User: The target is a carrier domain-containing protein from Actinomycetes: MGTSTENASVEQQLLSFLEERTKTPWTPDRDLFADGGLSSLFAMELVVHLESTYDIMVAGPDLQLTNFRTVNAMVAMVDRLRQAAGE

The starting binder is a nanobody: EVQLVESGGGLVQPGGSLRLSCAASGVTLIILRVGWFRQAPGKGREFVATHTKFGSYDRTNYADSVKGRFTISRDNAGNSVYLQMNSLRAEDTAVYYCLFLLVDLGPDFGSYEYWGQGTQVTVSS

The predicted pose of the binder on its target:
Amino acid sequence: MGTSTENASVEQQLLSFLEERTKTPWTPDRDLFADGGLSSLFAMELVVHLESTYDIMVAGPDLQLTNFRTVNAMVAMVDRLRQAAGE
Amino acid sequence: EVQLVESGGGLVQPGGSLRLSCAASGVTLIILRVGWFRQAPGKGREFVATHTKFGSYDRTNYADSVKGRFTISRDNAGNSVYLQMNSLRAEDTAVYYCLFLLVDLGPDFGSYEYWGQGTQVTVSS
Repeated sequence: MGTSTENASVEQQLLSFLEERTKTPWTPDRDLFADGGLSSLFAMELVVHLESTYDIMVAGPDLQLTNFRTVNAMVAMVDRLRQAAGE
Repeated sequence: EVQLVESGGGLVQPGGSLRLSCAASGVTLIILRVGWFRQAPGKGREFVATHTKFGSYDRTNYADSVKGRFTISRDNAGNSVYLQMNSLRAEDTAVYYCLFLLVDLGPDFGSYEYWGQGTQVTVSS
């Protein structure tokens, strides 16, 4: 578990957000939507949370459930979109 | 079937104003985001302005090059988006495209981008 408290990573921030919102601990590779997990409505809450928190825009091609299935996937997408936004 | 109709482009002198409109019909899904992009000759498509709304989330974004001069807005019915362009400059010359990003929150999450055909804006003396 990556737990830097002084400069929390995107991963740590998302894990904390998910634990607070769902009252359940999560791991970076755990599927949020498998086995009666979180709903597609929650996926939209994740989209708006990511956009507001990280100042990114999730374009239509990136707006796919696979990009939100795990914390790992979301971290990868956020990192990519931040680099694009810096251009 | 979703269809977008753009209008409002034209030829205008530097310092002038234009108002672009984009009307959507056939919309049956949630409109997550509307916006405007532009493409100048020999360049790639450039972000201009977007408005994203979902529940209480309501966010408007502008490219740095247009902040303070351009304003995106929507009508009360929500199926039309506008771009008010003031203090126009030669570098604003481009084909402007409207964007509607729709989402389906059914059992299978889906998203769909719809683009207008483009409307020409030319800023010249």

Where do they meet?

Model: The nanobody's three CDR loops cover a largely helical patch of the target, from Ser40 to Phe68. It includes hydrophobic Met44, Val48 and Leu65, acidic Glu51, and loop residues Met57 and Leu63. All structures and binding outcomes here are computed, not measured. Numbering is sequential along each chain rather than by an antibody scheme.

User: Binder Leu105, in CDR3, packs on target Met44 and makes a backbone hydrogen bond to Ser40. How well does it bind after L105S?

Model: Less well, by prediction. Serine keeps the hydrogen bond but touches target Leu41 instead of Met44, suggesting that hydrophobic cover for the methionine matters.

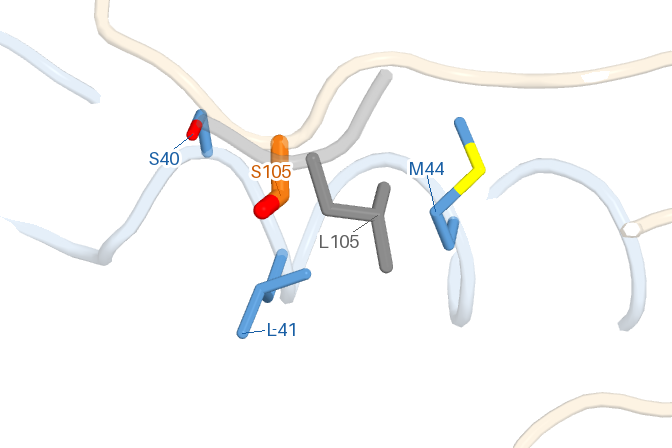
L105S near target Ser40, Leu41 and Met44, with the old side chain gray, the new orange and the target blue. Here and below, any dashes link polar atoms that lie close in one sampled model; the text follows the consensus of the predictions, so the two can differ.

User: Binder Arg33, in CDR1, forms a salt bridge with target Glu51, packs on Met57 and hydrogen-bonds to Val58's backbone. Which way would R33Q move binding?

Model: Sharply downward in the predictions, with no reliable pose. Glutamine is shorter and uncharged, so losing the salt bridge is a likely cause.

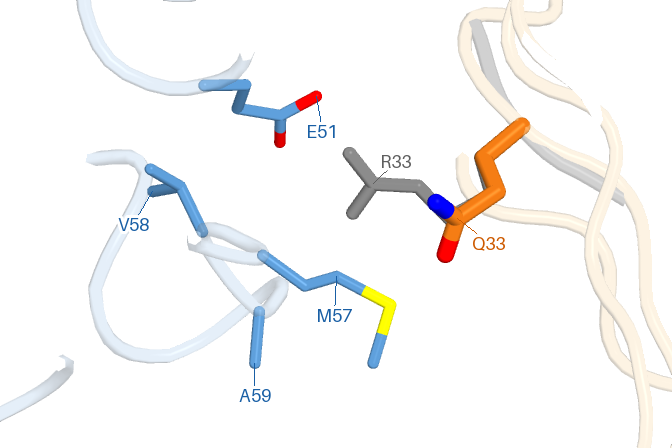
R33Q overlaid on the earlier pose, near target Glu51, Met57 and Val58.

User: Binder Val103, in CDR3, rests on target Met44. Does V103G gain or lose affinity?

Model: It is predicted to lose a great deal, and its placement is uncertain. Glycine removes hydrophobic bulk and may loosen the loop.

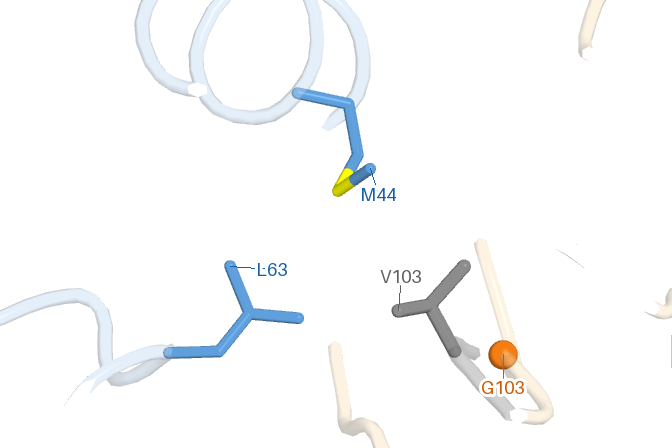
V103G near target Met44 and Leu63.

User: Binder Tyr57, in CDR2, packs on target Val48 and Ser52. Ser111, in CDR3, touches target Leu63 and hydrogen-bonds to the Gly60 and Leu63 backbones. How does Y57V with V103L and S111I fare?

Model: Far worse, as modelled, with no convincing complex. Three contacting residues change together, so none can be singled out.

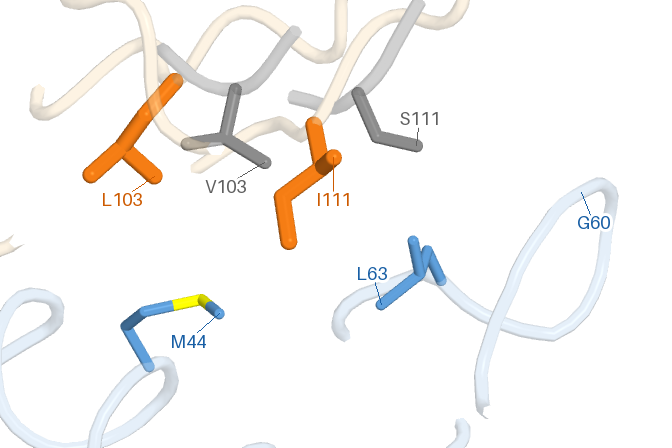
S111I and V103L near target Met44, Gly60 and Leu63.

User: Binder Arg59, in CDR2, bonds to target Asp55 and Glu51's backbone. In CDR3, Phe109 packs on target Ser40, Met44 and Leu63 through Leu65, while Gly110 has no steady contact. Where would R59P, F109L and G110R take binding?

Model: Upward, by prediction, making this the best design so far. Leu109 gives up target Ser40 but reaches Phe68. Arg110 grazes target Leu63, Pro59 makes no lasting contact, and Val103 leaves target Met44. Leucine may fit the hydrophobic patch better, though the credit cannot be divided.

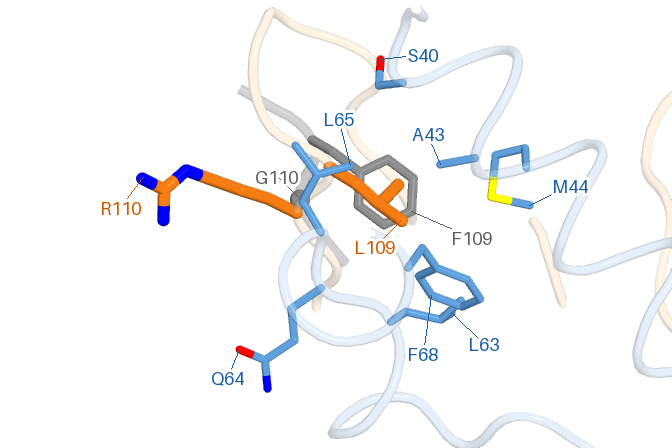
F109L and G110R near target Met44, Leu63, Leu65 and Phe68.

User: On that design, assess L105I, again replacing the leucine against target Ser40 and Met44.

Model: A gain in affinity is predicted, so it joins the best design so far. Ile105 packs on both target Leu41 and Met44, although its backbone hydrogen bond goes and binder Phe54 leaves Leu41. Together with the serine variant, this suggests hydrophobic packing outweighs that bond.

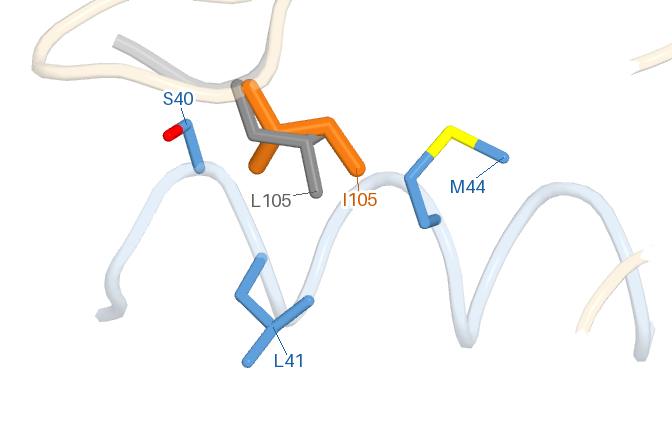
L105I near target Ser40, Leu41 and Met44.

User: In CDR3, binder Pro107 brushes target Ser40, while Glu113, like Ser111, hydrogen-bonds to target Gly60's backbone. How is binding after P107E, S111N and E113S?

Model: Predicted to be much weaker, with no dependable pose. Lost loop stiffness or disrupted hydrogen bonds could each contribute.

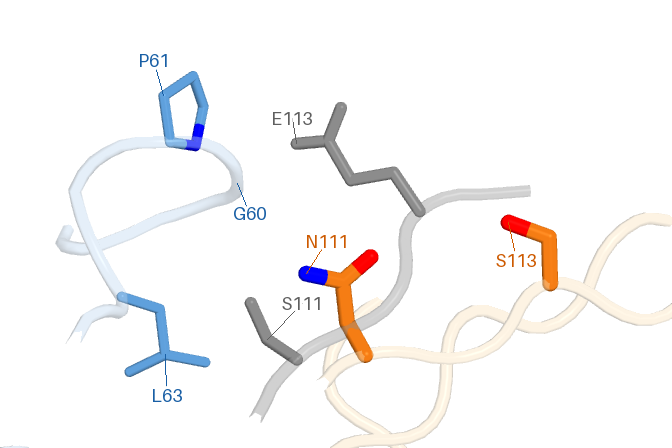
S111N and E113S near target Gly60, Pro61 and Leu63.

User: Suppose R33I replaces the arginine paired with target Glu51. Which way does binding go?

Model: Steeply down in the model, which finds no firm placement. Isoleucine could suit target Met57 but cannot supply either polar interaction.

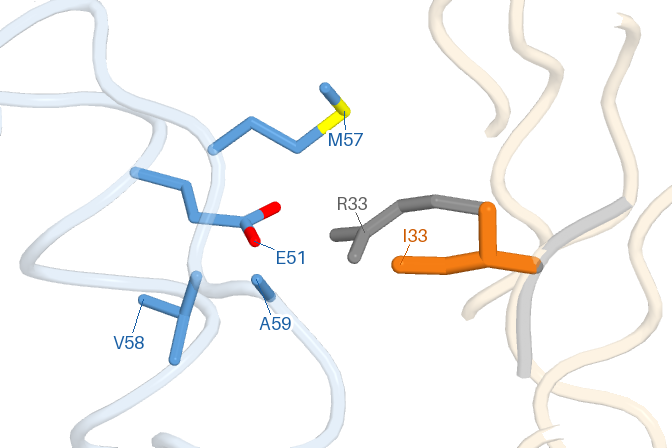
R33I overlaid on the earlier pose, near target Glu51, Met57 and Val58.

User: Binder Tyr57 now packs on target Val48 and Glu51 and hydrogen-bonds to the latter. Is Y57F a gain or a loss?

Model: A large predicted loss. Phenylalanine keeps only the contact with target Val48, pointing to the tyrosine's hydroxyl as an important link to Glu51.

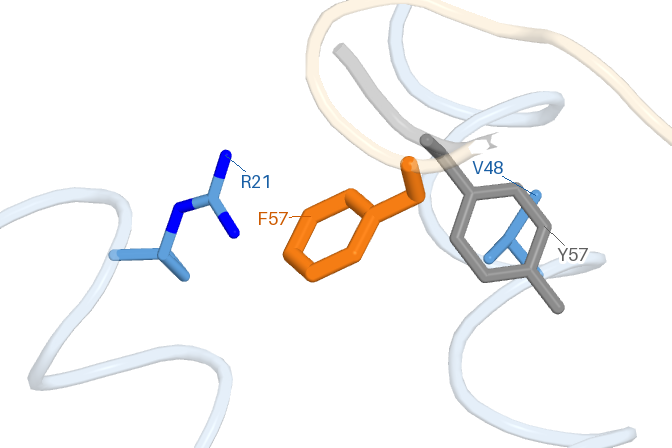
Y57F near target Arg21 and Val48, with the old binder overlaid on the new pose.

User: In CDR3, binder Gly106's backbone hydrogen-bonds to target Ser40, Leu109 packs on target Met44, and Tyr112 has no stable contact. How does G106D with L109F and Y112F bind?

Model: Much less well, by prediction, and without a trustworthy pose. Aspartate might distort the turn at Gly106, but its effect is not isolated.

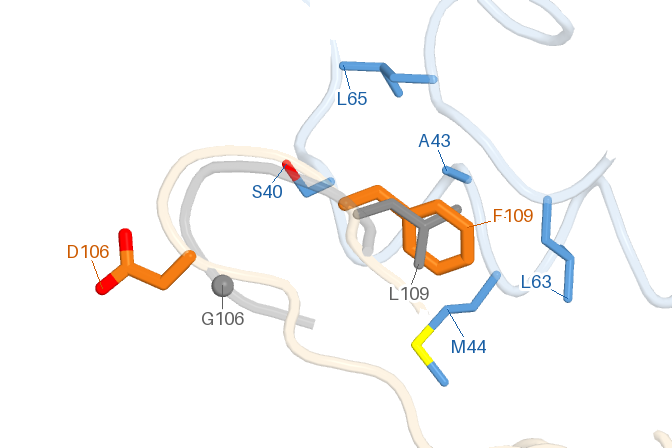
L109F and G106D near target Ser40, Met44 and Leu65.

User: Binder Asp108, in CDR3, lightly touches target Ser40 and Leu65. What would D108G do?

Model: Lower predicted binding. Glycine only skims target Ser40. Such faint contacts explain little, though added loop flexibility might.

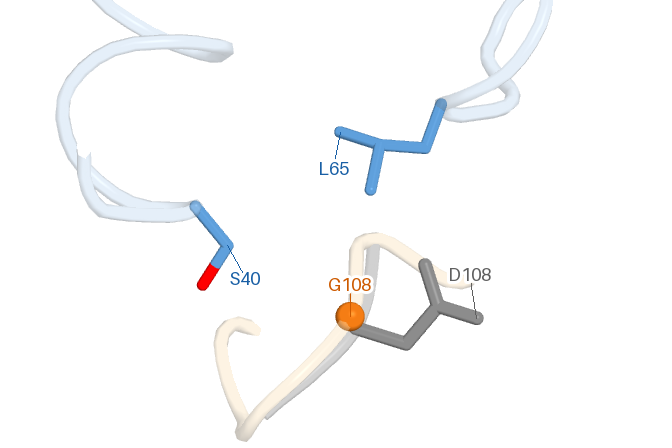
D108G near target Ser40 and Leu65.

User: Binder Thr50, in CDR2, packs on target Met57. Assess T50R with G106W and L109W, the latter two facing target Ser40 and Met44.

Model: Affinity is expected to fall greatly, and no clear pose emerges. All three add bulk, so crowding is plausible.

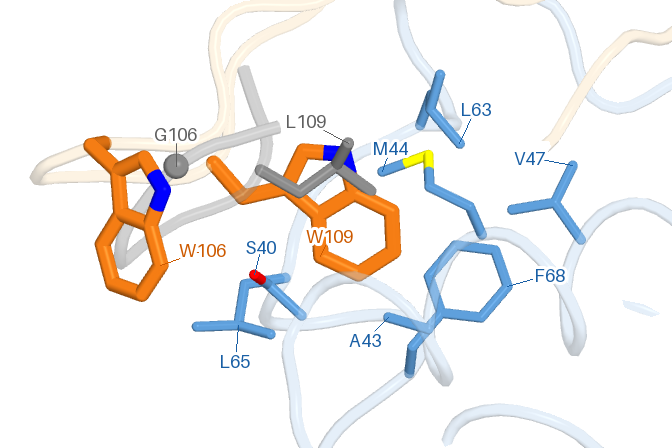
L109W and G106W near target Ser40, Met44, Leu65 and Phe68.

User: How is binding after Y57K replaces the tyrosine against target Val48 and Glu51?

Model: Far poorer in the predictions, with the placement unresolved. Lysine could in principle pair with Glu51, but charge apparently cannot replace a ring bearing a hydroxyl.

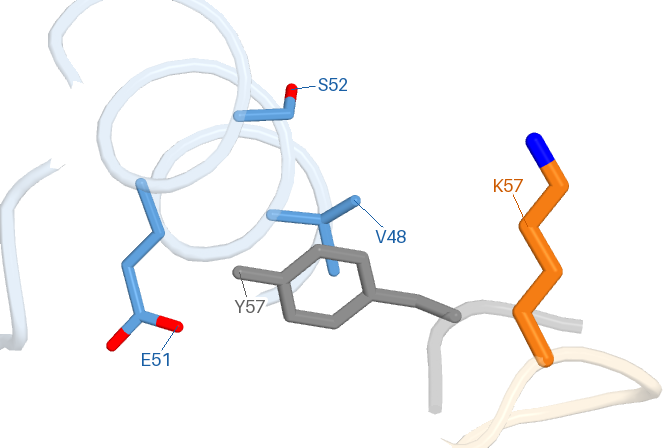
Y57K overlaid on the earlier pose, near target Val48, Glu51 and Ser52.

User: Binder Ser111 still hydrogen-bonds to the backbones of target Gly60 and Leu63. Where would S111T move binding?

Model: A long way down, as computed. Threonine loses both bonds and hardly reaches target Leu63. Its extra methyl group probably lacks room.

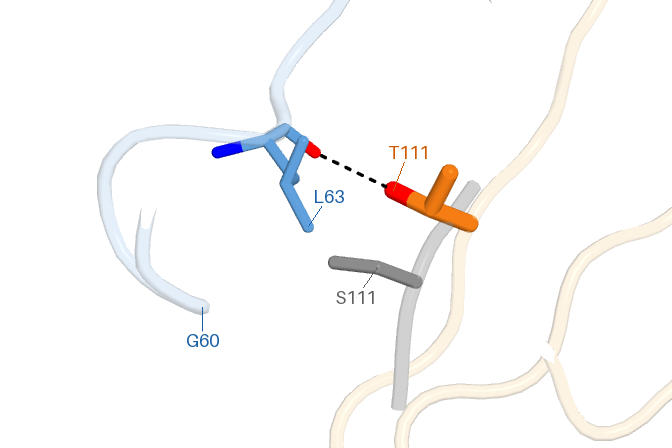
S111T near target Gly60 and Leu63.

User: Does R33F gain or lose, replacing the arginine that contacts target Glu51, Met57 and Val58?

Model: It loses heavily in the model, leaving no credible pose. Like glutamine and isoleucine, phenylalanine lacks the positive charge that Glu51 seems to need.

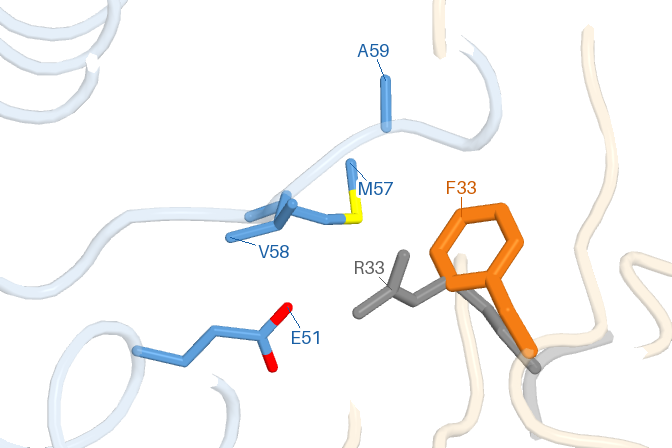
R33F overlaid on the earlier pose, near target Glu51, Met57 and Val58.

User: How well does Y57M bind, with methionine replacing the tyrosine beside target Val48 and Glu51?

Model: Much worse, by prediction, with no settled pose. Methionine is hydrophobic but has neither the ring nor the hydroxyl.

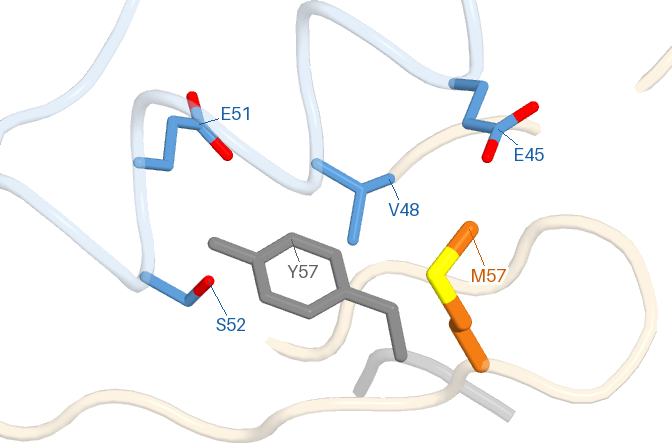
Y57M near target Val48, Glu51 and Ser52.

User: Binder Leu32, in CDR1, packs on target Met44, Tyr57 bonds to target Glu51, and Val103 now just grazes target Leu63. What if L32V, Y57F and V103A come together?

Model: Predicted binding drops steeply, and the pose is uncertain. Y57F does great harm alone, so this says little about the other substitutions.

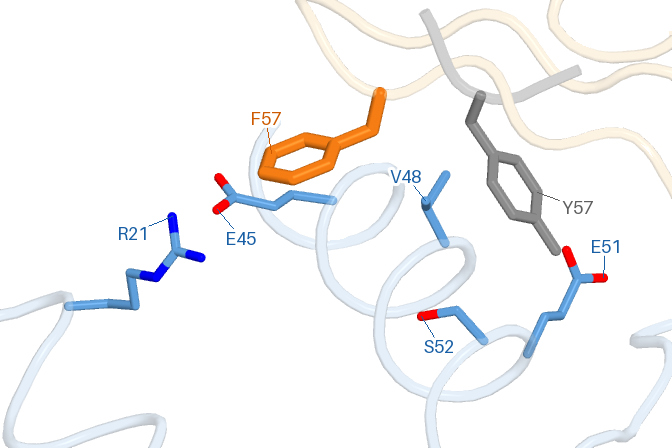
Y57F near target Val48, Glu51 and Ser52.

User: Assess S111G, which removes the serine side chain beside target Gly60 and Leu63.

Model: It is predicted to gain affinity and becomes the best design so far. Gly111 makes a backbone-to-backbone hydrogen bond with target Leu63, and binder Leu109 regains contact with target Phe68. Given the threonine result, small size probably matters more than a hydroxyl, letting the backbones approach closely.

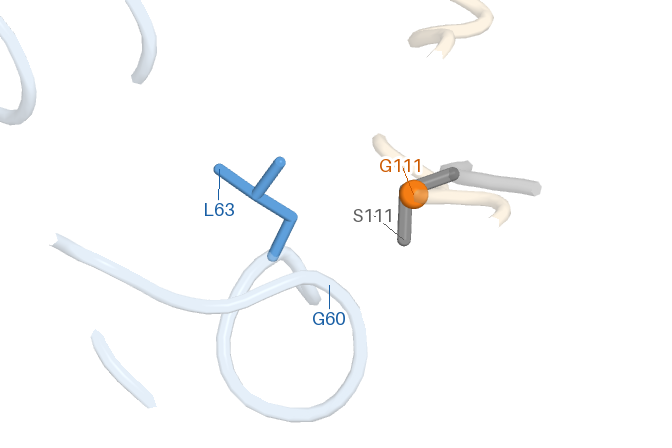
S111G near target Gly60 and Leu63.

User: Which design is best overall?

Model: The one carrying R59P, L105I, F109L, G110R and S111G: EVQLVESGGGLVQPGGSLRLSCAASGVTLIILRVGWFRQAPGKGREFVATHTKFGSYDPTNYADSVKGRFTISRDNAGNSVYLQMNSLRAEDTAVYYCLFLLVDIGPDLRGYEYWGQGTQVTVSS

Its predicted binding is far better than the starting design's, and its modelled interface is confident.

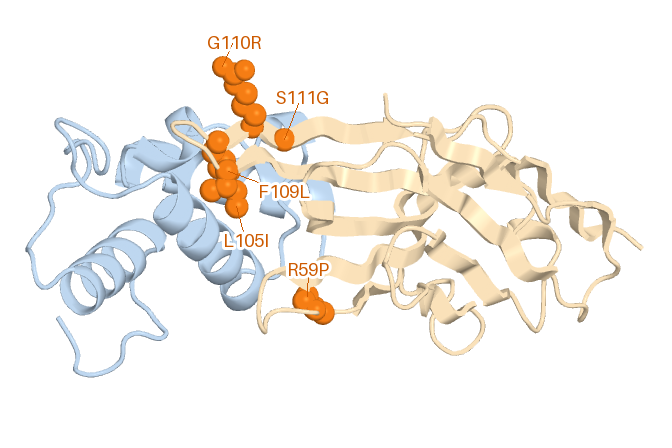
The final complex, target pale blue and binder pale orange, with changed side chains as orange spheres.

User: What does this target want from a binder?

Model: The predictions favor hydrophobic cover around target Met44, supplied by binder Leu32, Phe54, Ile105 and Leu109, with Leu109 extending to target Leu63, Leu65 and Phe68. At target Glu51, they favor binder Arg33's charge and Tyr57's hydroxyl-bearing ring, since every replacement tried for either fares far worse. Along the backbone at target Gly60 and Leu63, they favor glycine at binder position 111, with Glu113 hydrogen-bonding nearby.

They disfavor serine at binder position 105, anything larger than serine at 111, and glycine at 103 or 108. Binder Gly106, which bonds to target Ser40, is safest left alone, though the evidence against bulk there and at 109 comes only from combined substitutions.